Side-chain changes in a minibinder against an SCP-2 family sterol carrier protein

The target is an SCP-2 family sterol carrier protein: MSQTLDTLRSRFNPDAAQGMHEIFQFHFSDTEDHYVVIDDGALDIQQGEHDDPSVSLSMSSDTLKGIMTGDINGMTAFMTGKLKATGNIMLATRLTELFPEK

The starting binder is: SKMQREARELTEQADRTGDPALFQFLAILYARTDDAEVKEAIRAFVRKSGRVKRAMARAIRELFREYGEELKKLPKFLKRLKEFGKEVERLKN

Backbone model:
């Protein structure tokens, strides 16, 4: 939980989020759910469920780490069921851009 | 159901935008799921028009081109994706 959140915060690229007004709901199979609010380059991460997320992403915290480190290709994770997505699924393709490896 | 609603929303987005990535996600969902109602919703979407059929066929070809190495590691998924591609080609109009 906290390691996953720290990874998201430390990797956030506000330049990639310019003009973006989206809410990413994360459902983790092994820790507490969180949602991420991106508002024009600003990042806000909250524990729990949002009432109206732009996209909902379901995975283990290890899968998210793997995607963030580049050890897991996001499309491959979707193919294998390690990543499930509902809503505006196009936003899922933006994850590595918004949270690049650094 | 939740999964059926998800499939419907994704087909609506794909229809509205024409975005190739959404068609790729639909093909992956079809090949991955065992839910017959989800599969039927995607098939019904593909039957909607010649435009949708062509977009889906193109998306499946691009998946093989872009992710060929990954697909070799996923033989059951690869088989299902190939079968869906054949089905899309048979849905003429």
């Amino acid at each position: 939980m906290s390691q996953t959140l720290d990874t998201l915060r430390s990797r956030f690229n506000p330049d990639a989020a310019q003009g973006m007004h989206e809410i990413f709901q994360f459902h983790f199979s092994d820790t507490e759910d969180h949602y991420v609010v991106i508002d024009d380059g600003a990042l806000d991460i909250q524990q729990g469920e949002h009432d109206d997320p732009s996209v909902s992403l379901s995975m283990s915290s290890d899968t998210l780490k793997g995607i963030m480190t580049g050890d897991i290709n996001g499309m491959t994770a979707f193919m294998t069921g390690k990543l499930k997505a509902t809503g505006n699924i196009m936003l899922a393709t933006r994850l590595t851009e918004l949270f690049p490896e650094k | 159901s939740k999964m059926q609603r998800e499939a419907r929303e994704l087909t609506e987005q794909a229809d509205r935008t024409g975005d190739p990535a959404l068609f790729q996600f639909l093909a992956i969902l079809y090949a991955r799921t065992d839910d017959a109602e989800v599969k039927e919703a995607i098939r019904a979407f593909v039957r909607k028009s010649g435009r949708v059929k062509r977009a889906m066929a193109r998306a499946i070809r691009e998946l093989f081109r872009e992710y060929g190495e990954e697909l070799k590691k996923l033989p059951k998924f690869l088989k299902r994706l190939k079968e869906f591609g054949k089905e899309v080609e048979r849905l003429k109009n």

All structures and effects described here are computed predictions, not measurements, and real binding may differ.

After p.Lys2Leu/p.Leu22Tyr, the predicted affinity for the target is higher. The starting binder cannot be placed reliably, whereas this variant rests Leu2 on target Lys84 and Thr86, and Tyr22 on target Ile89 and Met90. Either change could be responsible. Both carry forward into the reference, the best design so far, on which each next variant is built.

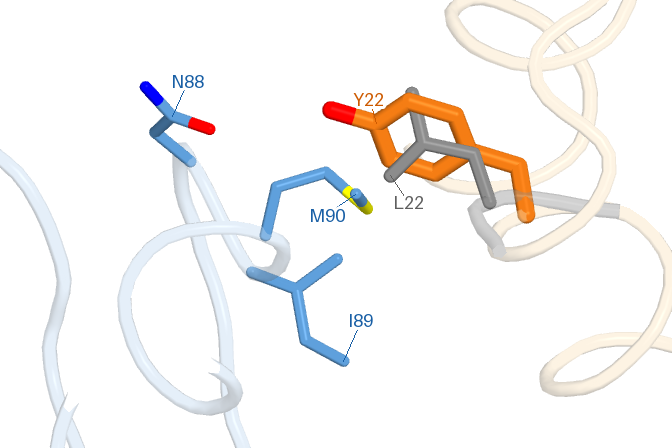
The p.Leu22Tyr change beside target Asn88, Ile89 and Met90, with the old side chain gray, the new one orange and target residues blue. In every panel, a dashed line is a polar contact in that particular model; some don't hold up in repeat predictions, and the text doesn't count them.

Introduced into this binder, p.Phe25Leu is a setback for predicted binding. From helix 2, Phe25 spans target Met75, Phe78, Ile89, Met90 and Thr93. Leucine reaches only Met75, and binder Tyr22 loses target Ile89. Leucine probably lacks the reach for this broad, mostly hydrophobic patch.

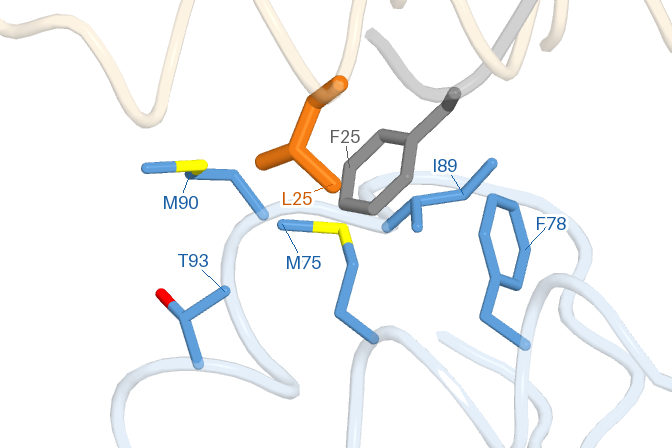
Position 25 in p.Phe25Leu, with target Met75, Phe78, Ile89, Met90 and Thr93.

With p.Glu9Leu/p.Phe25Tyr/p.Phe77Met, modelled binding deteriorates versus the reference. Leu9 cannot replace the hydrogen bond from Glu9 to the target Gly87 backbone, and the more polar Tyr25 gives up target Met90 and Thr93. Position 77 still meets target Met79. Binder Glu6, Leu10 and Tyr22 also lose contacts, so the cause is hard to locate.

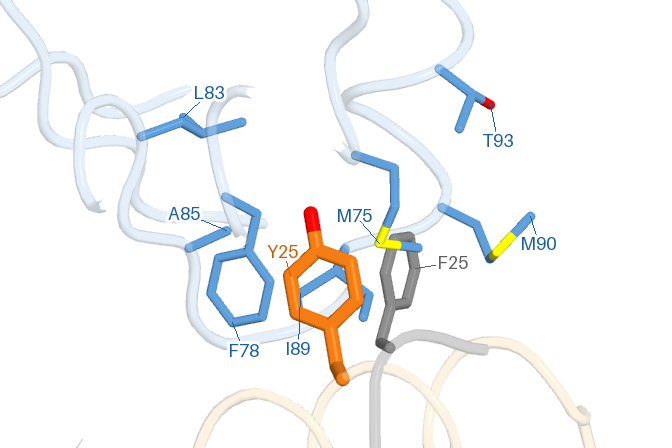
The p.Phe25Tyr change among target Met75, Phe78, Ile89, Met90 and Thr93.

Applied to the reference, p.Ile28Val/p.Leu74Asn is predicted to disfavor binding. Val28 keeps target Phe78 and Met79 but drops Met75. In a binder loop, Leu74 covers target Met79 and Thr80, which polar Asn74 does not hold, and binder Arg32 also leaves Met79. Reduced cover of this methionine may be the cost.

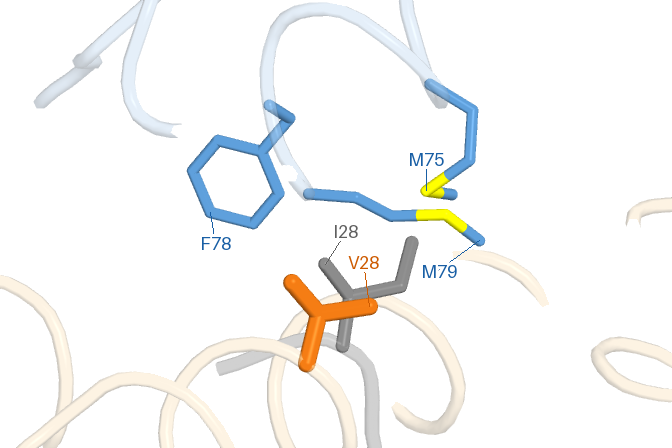
The p.Ile28Val change with target Met75, Phe78 and Met79.

The p.Ala21Ile/p.Tyr22Leu/p.Phe25Met changes seem to help predicted binding, and all enter the reference. Position 21 trades target Met90 for a light touch on Met75 and Thr93, the restored Leu22 keeps Ile89 and Met90, and Met25 retains Met75, Phe78 and Ile89. Helix 1 gains contacts, including a hydrogen bond from Gln13 to the target Gly87 backbone. Flexible methionine may let the binder settle, though its effect is not isolated.

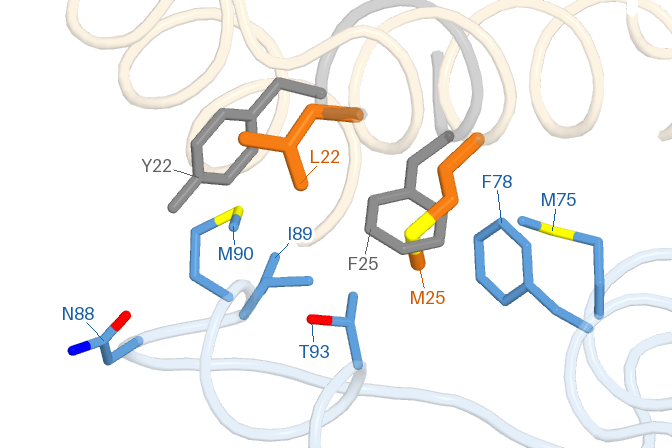
The p.Phe25Met and p.Tyr22Leu changes with target Met75, Phe78, Ile89 and Met90.

After p.Glu9Asp, the computed affinity is higher, and Asp9 is kept. Both acids hydrogen bond to the target Gly87 backbone, but aspartate no longer leans on Thr86. The shorter chain may make the same bond with less flexibility to lose.

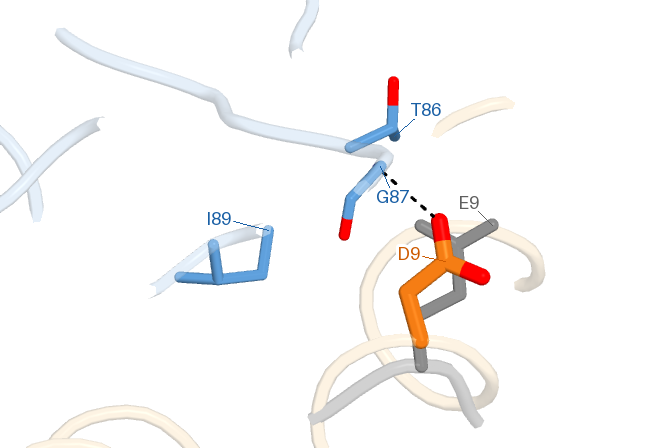
The p.Glu9Asp change beside target Thr86, Gly87 and Ile89.

Introduced into this binder, p.Glu6Tyr/p.Asp9Leu is a large setback for predicted binding. In the reference, Glu6 lies against target Lys84 and bonds to the Ala85 backbone, while Asp9 bonds to Gly87. The variant has no reliable placement, which suggests that these acids together help align helix 1 on exposed target backbone.

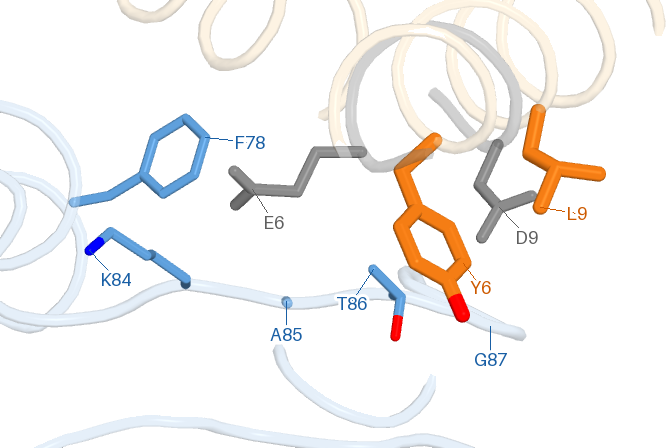
The p.Glu6Tyr/p.Asp9Leu variant laid onto the earlier design's pose, with target Lys84, Ala85, Thr86 and Gly87.

Applied to the reference, p.Ile28Ala is expected to favor binding and carries forward. Alanine gives up target Met75 but keeps Phe78 and Met79. Binder Leu63 now meets Met75, Leu29 meets Phe78 and Asp9 meets Ile89, while Arg5 leaves target Thr86. A smaller side chain here plausibly lets its neighbors approach the target.

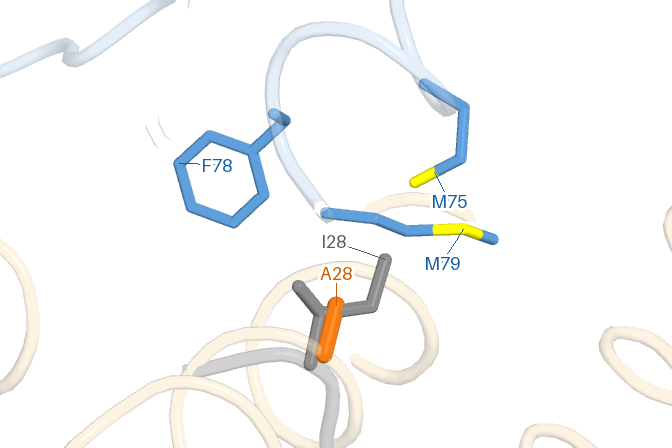
Position 28 in p.Ile28Ala, with target Met75, Phe78 and Met79.

The p.Asp19His change seems to help modelled binding and is retained. This loop position touches target Met90 before and after, but nearby binder Ile21 now sits firmly on target Met75, Met90 and Thr93, while Asp9 loses Ile89. A largely neutral ring may suit these hydrophobic surroundings better than a carboxylate.

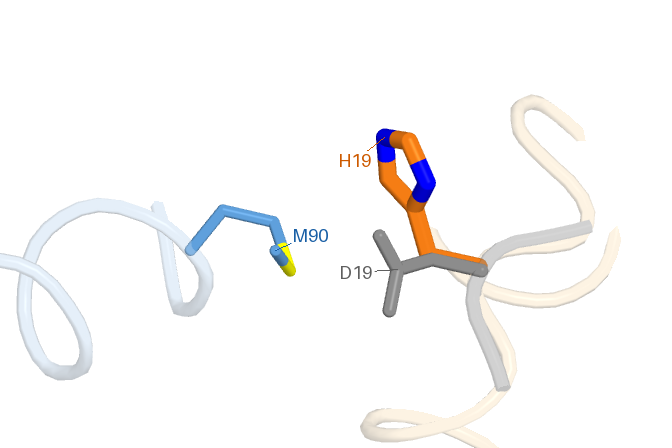
The p.Asp19His change next to target Met90.

After p.Asp9Ser, the predicted affinity is lower. Serine preserves the hydrogen bond to target Gly87, and binder Gln13 even gains target Asn88, so the contacts do not explain the loss.

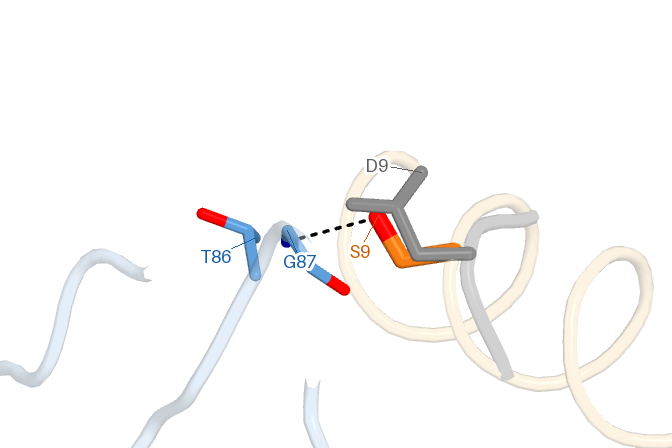
The p.Asp9Ser change beside target Thr86 and Gly87.

Introduced together, p.Glu6Met/p.His19Asp/p.Met25Leu are a major setback for computed binding. Met6 gains target Phe78 but forfeits the Ala85 backbone bond, and Leu25 falls short of target Ile89. Asp19 still touches target Met90, yet binder Ile21 loses Met75 and Thr93, and Gln13 no longer rests on Ile89. Asp19 and Leu25 are each the poorer choice in earlier comparisons, so several costs probably add up.

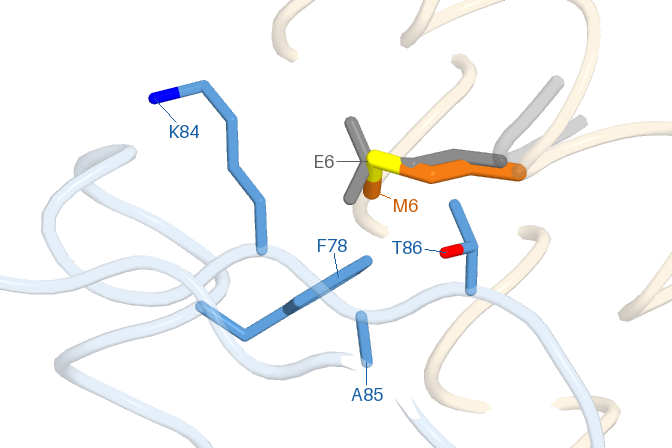
The p.Glu6Met change with target Phe78, Lys84, Ala85 and Thr86.

With p.Met25Val/p.Tyr67Leu, predicted binding deteriorates sharply versus the reference. Val25 loses target Ile89, and Leu67 in helix 4 holds only target Met75 where tyrosine also covers Met79. Both replacements appear too short, and new contacts from binder Arg32 and Phe77 do not compensate.

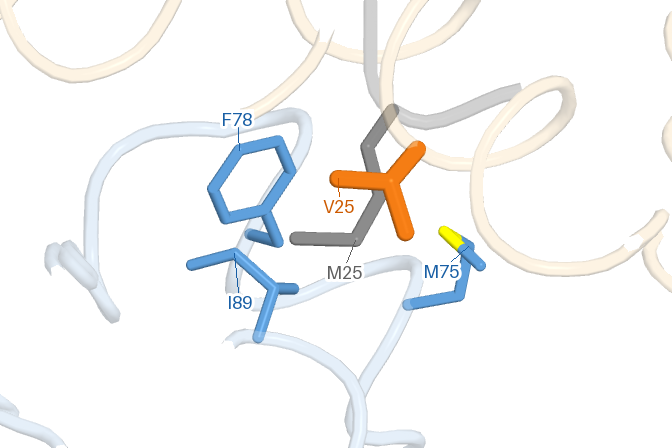
The p.Met25Val change with target Met75, Phe78 and Ile89.

Applied to the reference, p.Asp9Gly/p.Arg32Ala/p.Leu74Ala is predicted to disfavor binding strongly. Arg32 bonds to the target Phe78 backbone and lies against Gly81, whereas alanine only grazes Met79. Gly9 loses its bond to target Gly87, Ala74 leaves Thr80, and binder Leu29 slips off Phe78. Glycine may also loosen helix 1, but the effects cannot be separated.

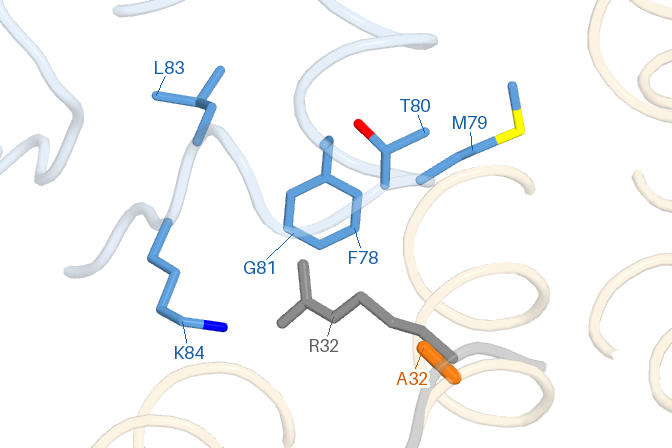
The p.Arg32Ala change near target Phe78, Met79 and Gly81.

The p.Glu70Arg change seems to do little for predicted binding, and the reference stands. In helix 4, Glu70 just brushes target Thr76, while arginine lies against it and forms a hydrogen bond. That bond may only repay the cost of displacing water and ordering a long side chain.

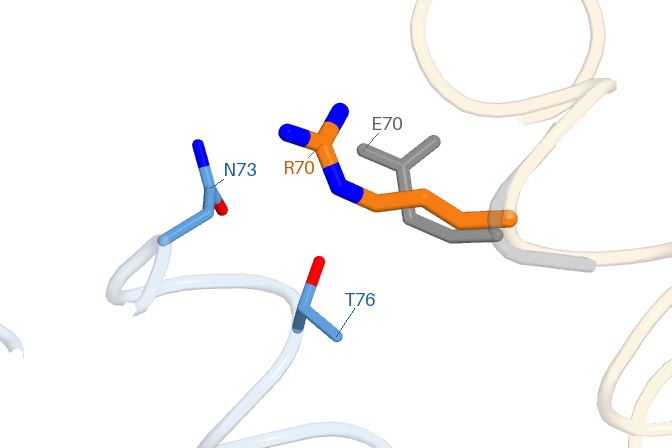
The p.Glu70Arg change beside target Asn73 and Thr76.

After p.Met25Phe/p.Arg32Asp, the expected affinity is much lower. Phe25 adds target Thr93, but binder Ile21 loses Met75 and Gln13 stops resting on Ile89. Asp32 only skims the target and, unlike arginine, cannot donate a hydrogen bond to the Phe78 backbone. Both changes may contribute.

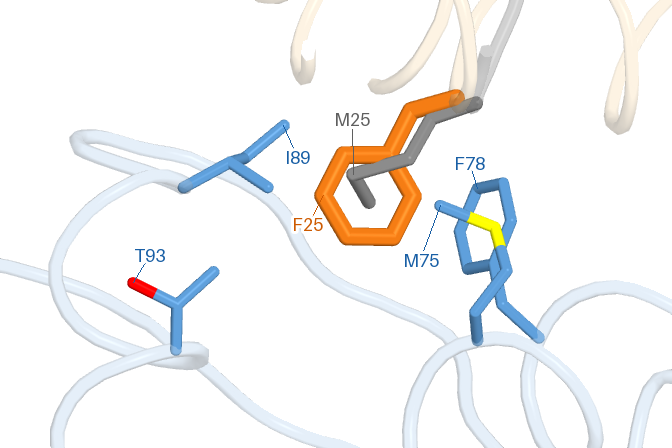
The p.Met25Phe change with target Met75, Phe78, Ile89 and Thr93.

Introduced into this binder, p.Met3Glu/p.Gln13Leu/p.Leu71Ile is about neutral for modelled binding and is not kept. Leu13 lies on target Asn88 and Ile89 but lacks glutamine's backbone bonds to Gly87 and Ile89. Ile71 firms up a faint contact with target Met79, Glu3 newly grazes Lys84, and binder Leu22 loses Ile89. Added packing may offset the losses.

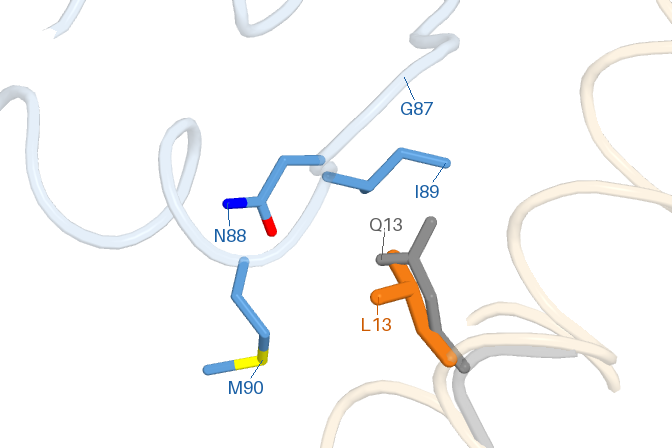
The p.Gln13Leu change with target Gly87, Asn88, Ile89 and Met90.

With p.Leu22Lys/p.Tyr67Glu, computed binding falls far below the reference. Lys22 keeps target Met90 but loses Ile89, and Glu67 keeps target Met75 but loses Met79. Binder Gln13, Met25 and Leu29 shed contacts too. Placing charges against this nonpolar surface is probably costly.

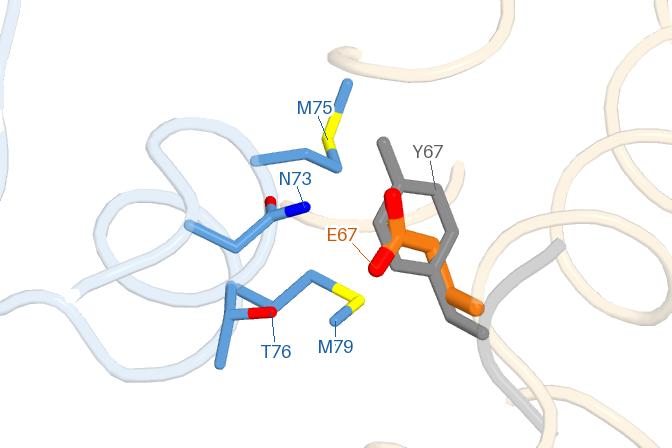
The p.Tyr67Glu change with target Asn73, Met75, Thr76 and Met79.

Applied to the reference, p.Ala28Val/p.Arg65Glu is predicted to be roughly neutral for binding and is not adopted. Valine touches target Phe78 and Met79 as alanine does, although binder Leu29 loses Phe78. Position 65 makes no lasting target contact with either charge. A little extra bulk at position 28 appears tolerable.

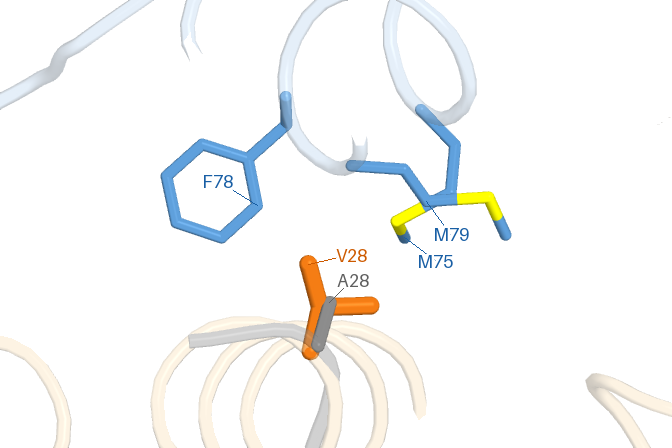
The p.Ala28Val change with target Met75, Phe78 and Met79.

The best design overall carries p.Lys2Leu/p.Glu9Asp/p.Asp19His/p.Ala21Ile/p.Phe25Met/p.Ile28Ala. It has a confidently modelled interface and is predicted to bind far better than the start: SLMQREARDLTEQADRTGHPILFQMLAALYARTDDAEVKEAIRAFVRKSGRVKRAMARAIRELFREYGEELKKLPKFLKRLKEFGKEVERLKN

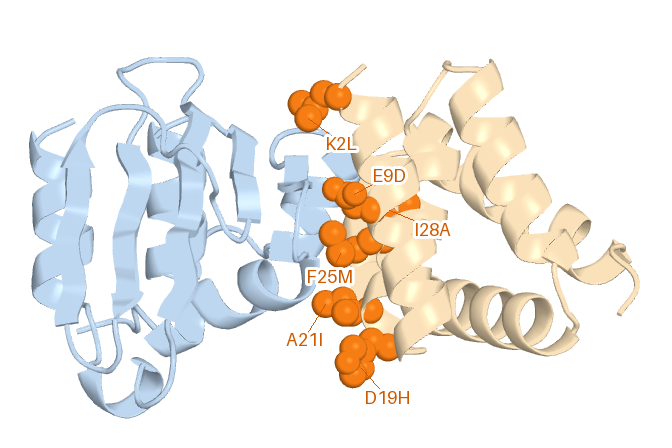
The whole final complex, with the target pale blue, the binder pale orange and side chains that differ from the start as orange spheres.

The predictions favor a binder that covers target Met75, Phe78, Met79, Ile89 and Met90 with well-fitted nonpolar side chains. On helix 2, this means long, flexible Met25 flanked by Ile21, Leu22, Leu29 and a small residue at 28, with histidine preferred to aspartate at loop position 19. Binder Leu63, Tyr67, Leu74 and Phe77 extend the cover over target Met75, Met79 and Thr80, while Leu2 and Leu10 meet target Lys84 and Ile89.

Around that patch, the predictions favor hydrogen bonds to the target backbone from binder Glu6, Asp9 and Arg32, although only position 9 is tested alone. Gln13 adds similar bonds but appears replaceable. The changes to avoid are leucine or valine at 25 and serine at 9 and, judging from combined changes, charges at 22 and 67, small or polar residues at 74, and loss of the acids at 6 and 9 or the arginine at 32.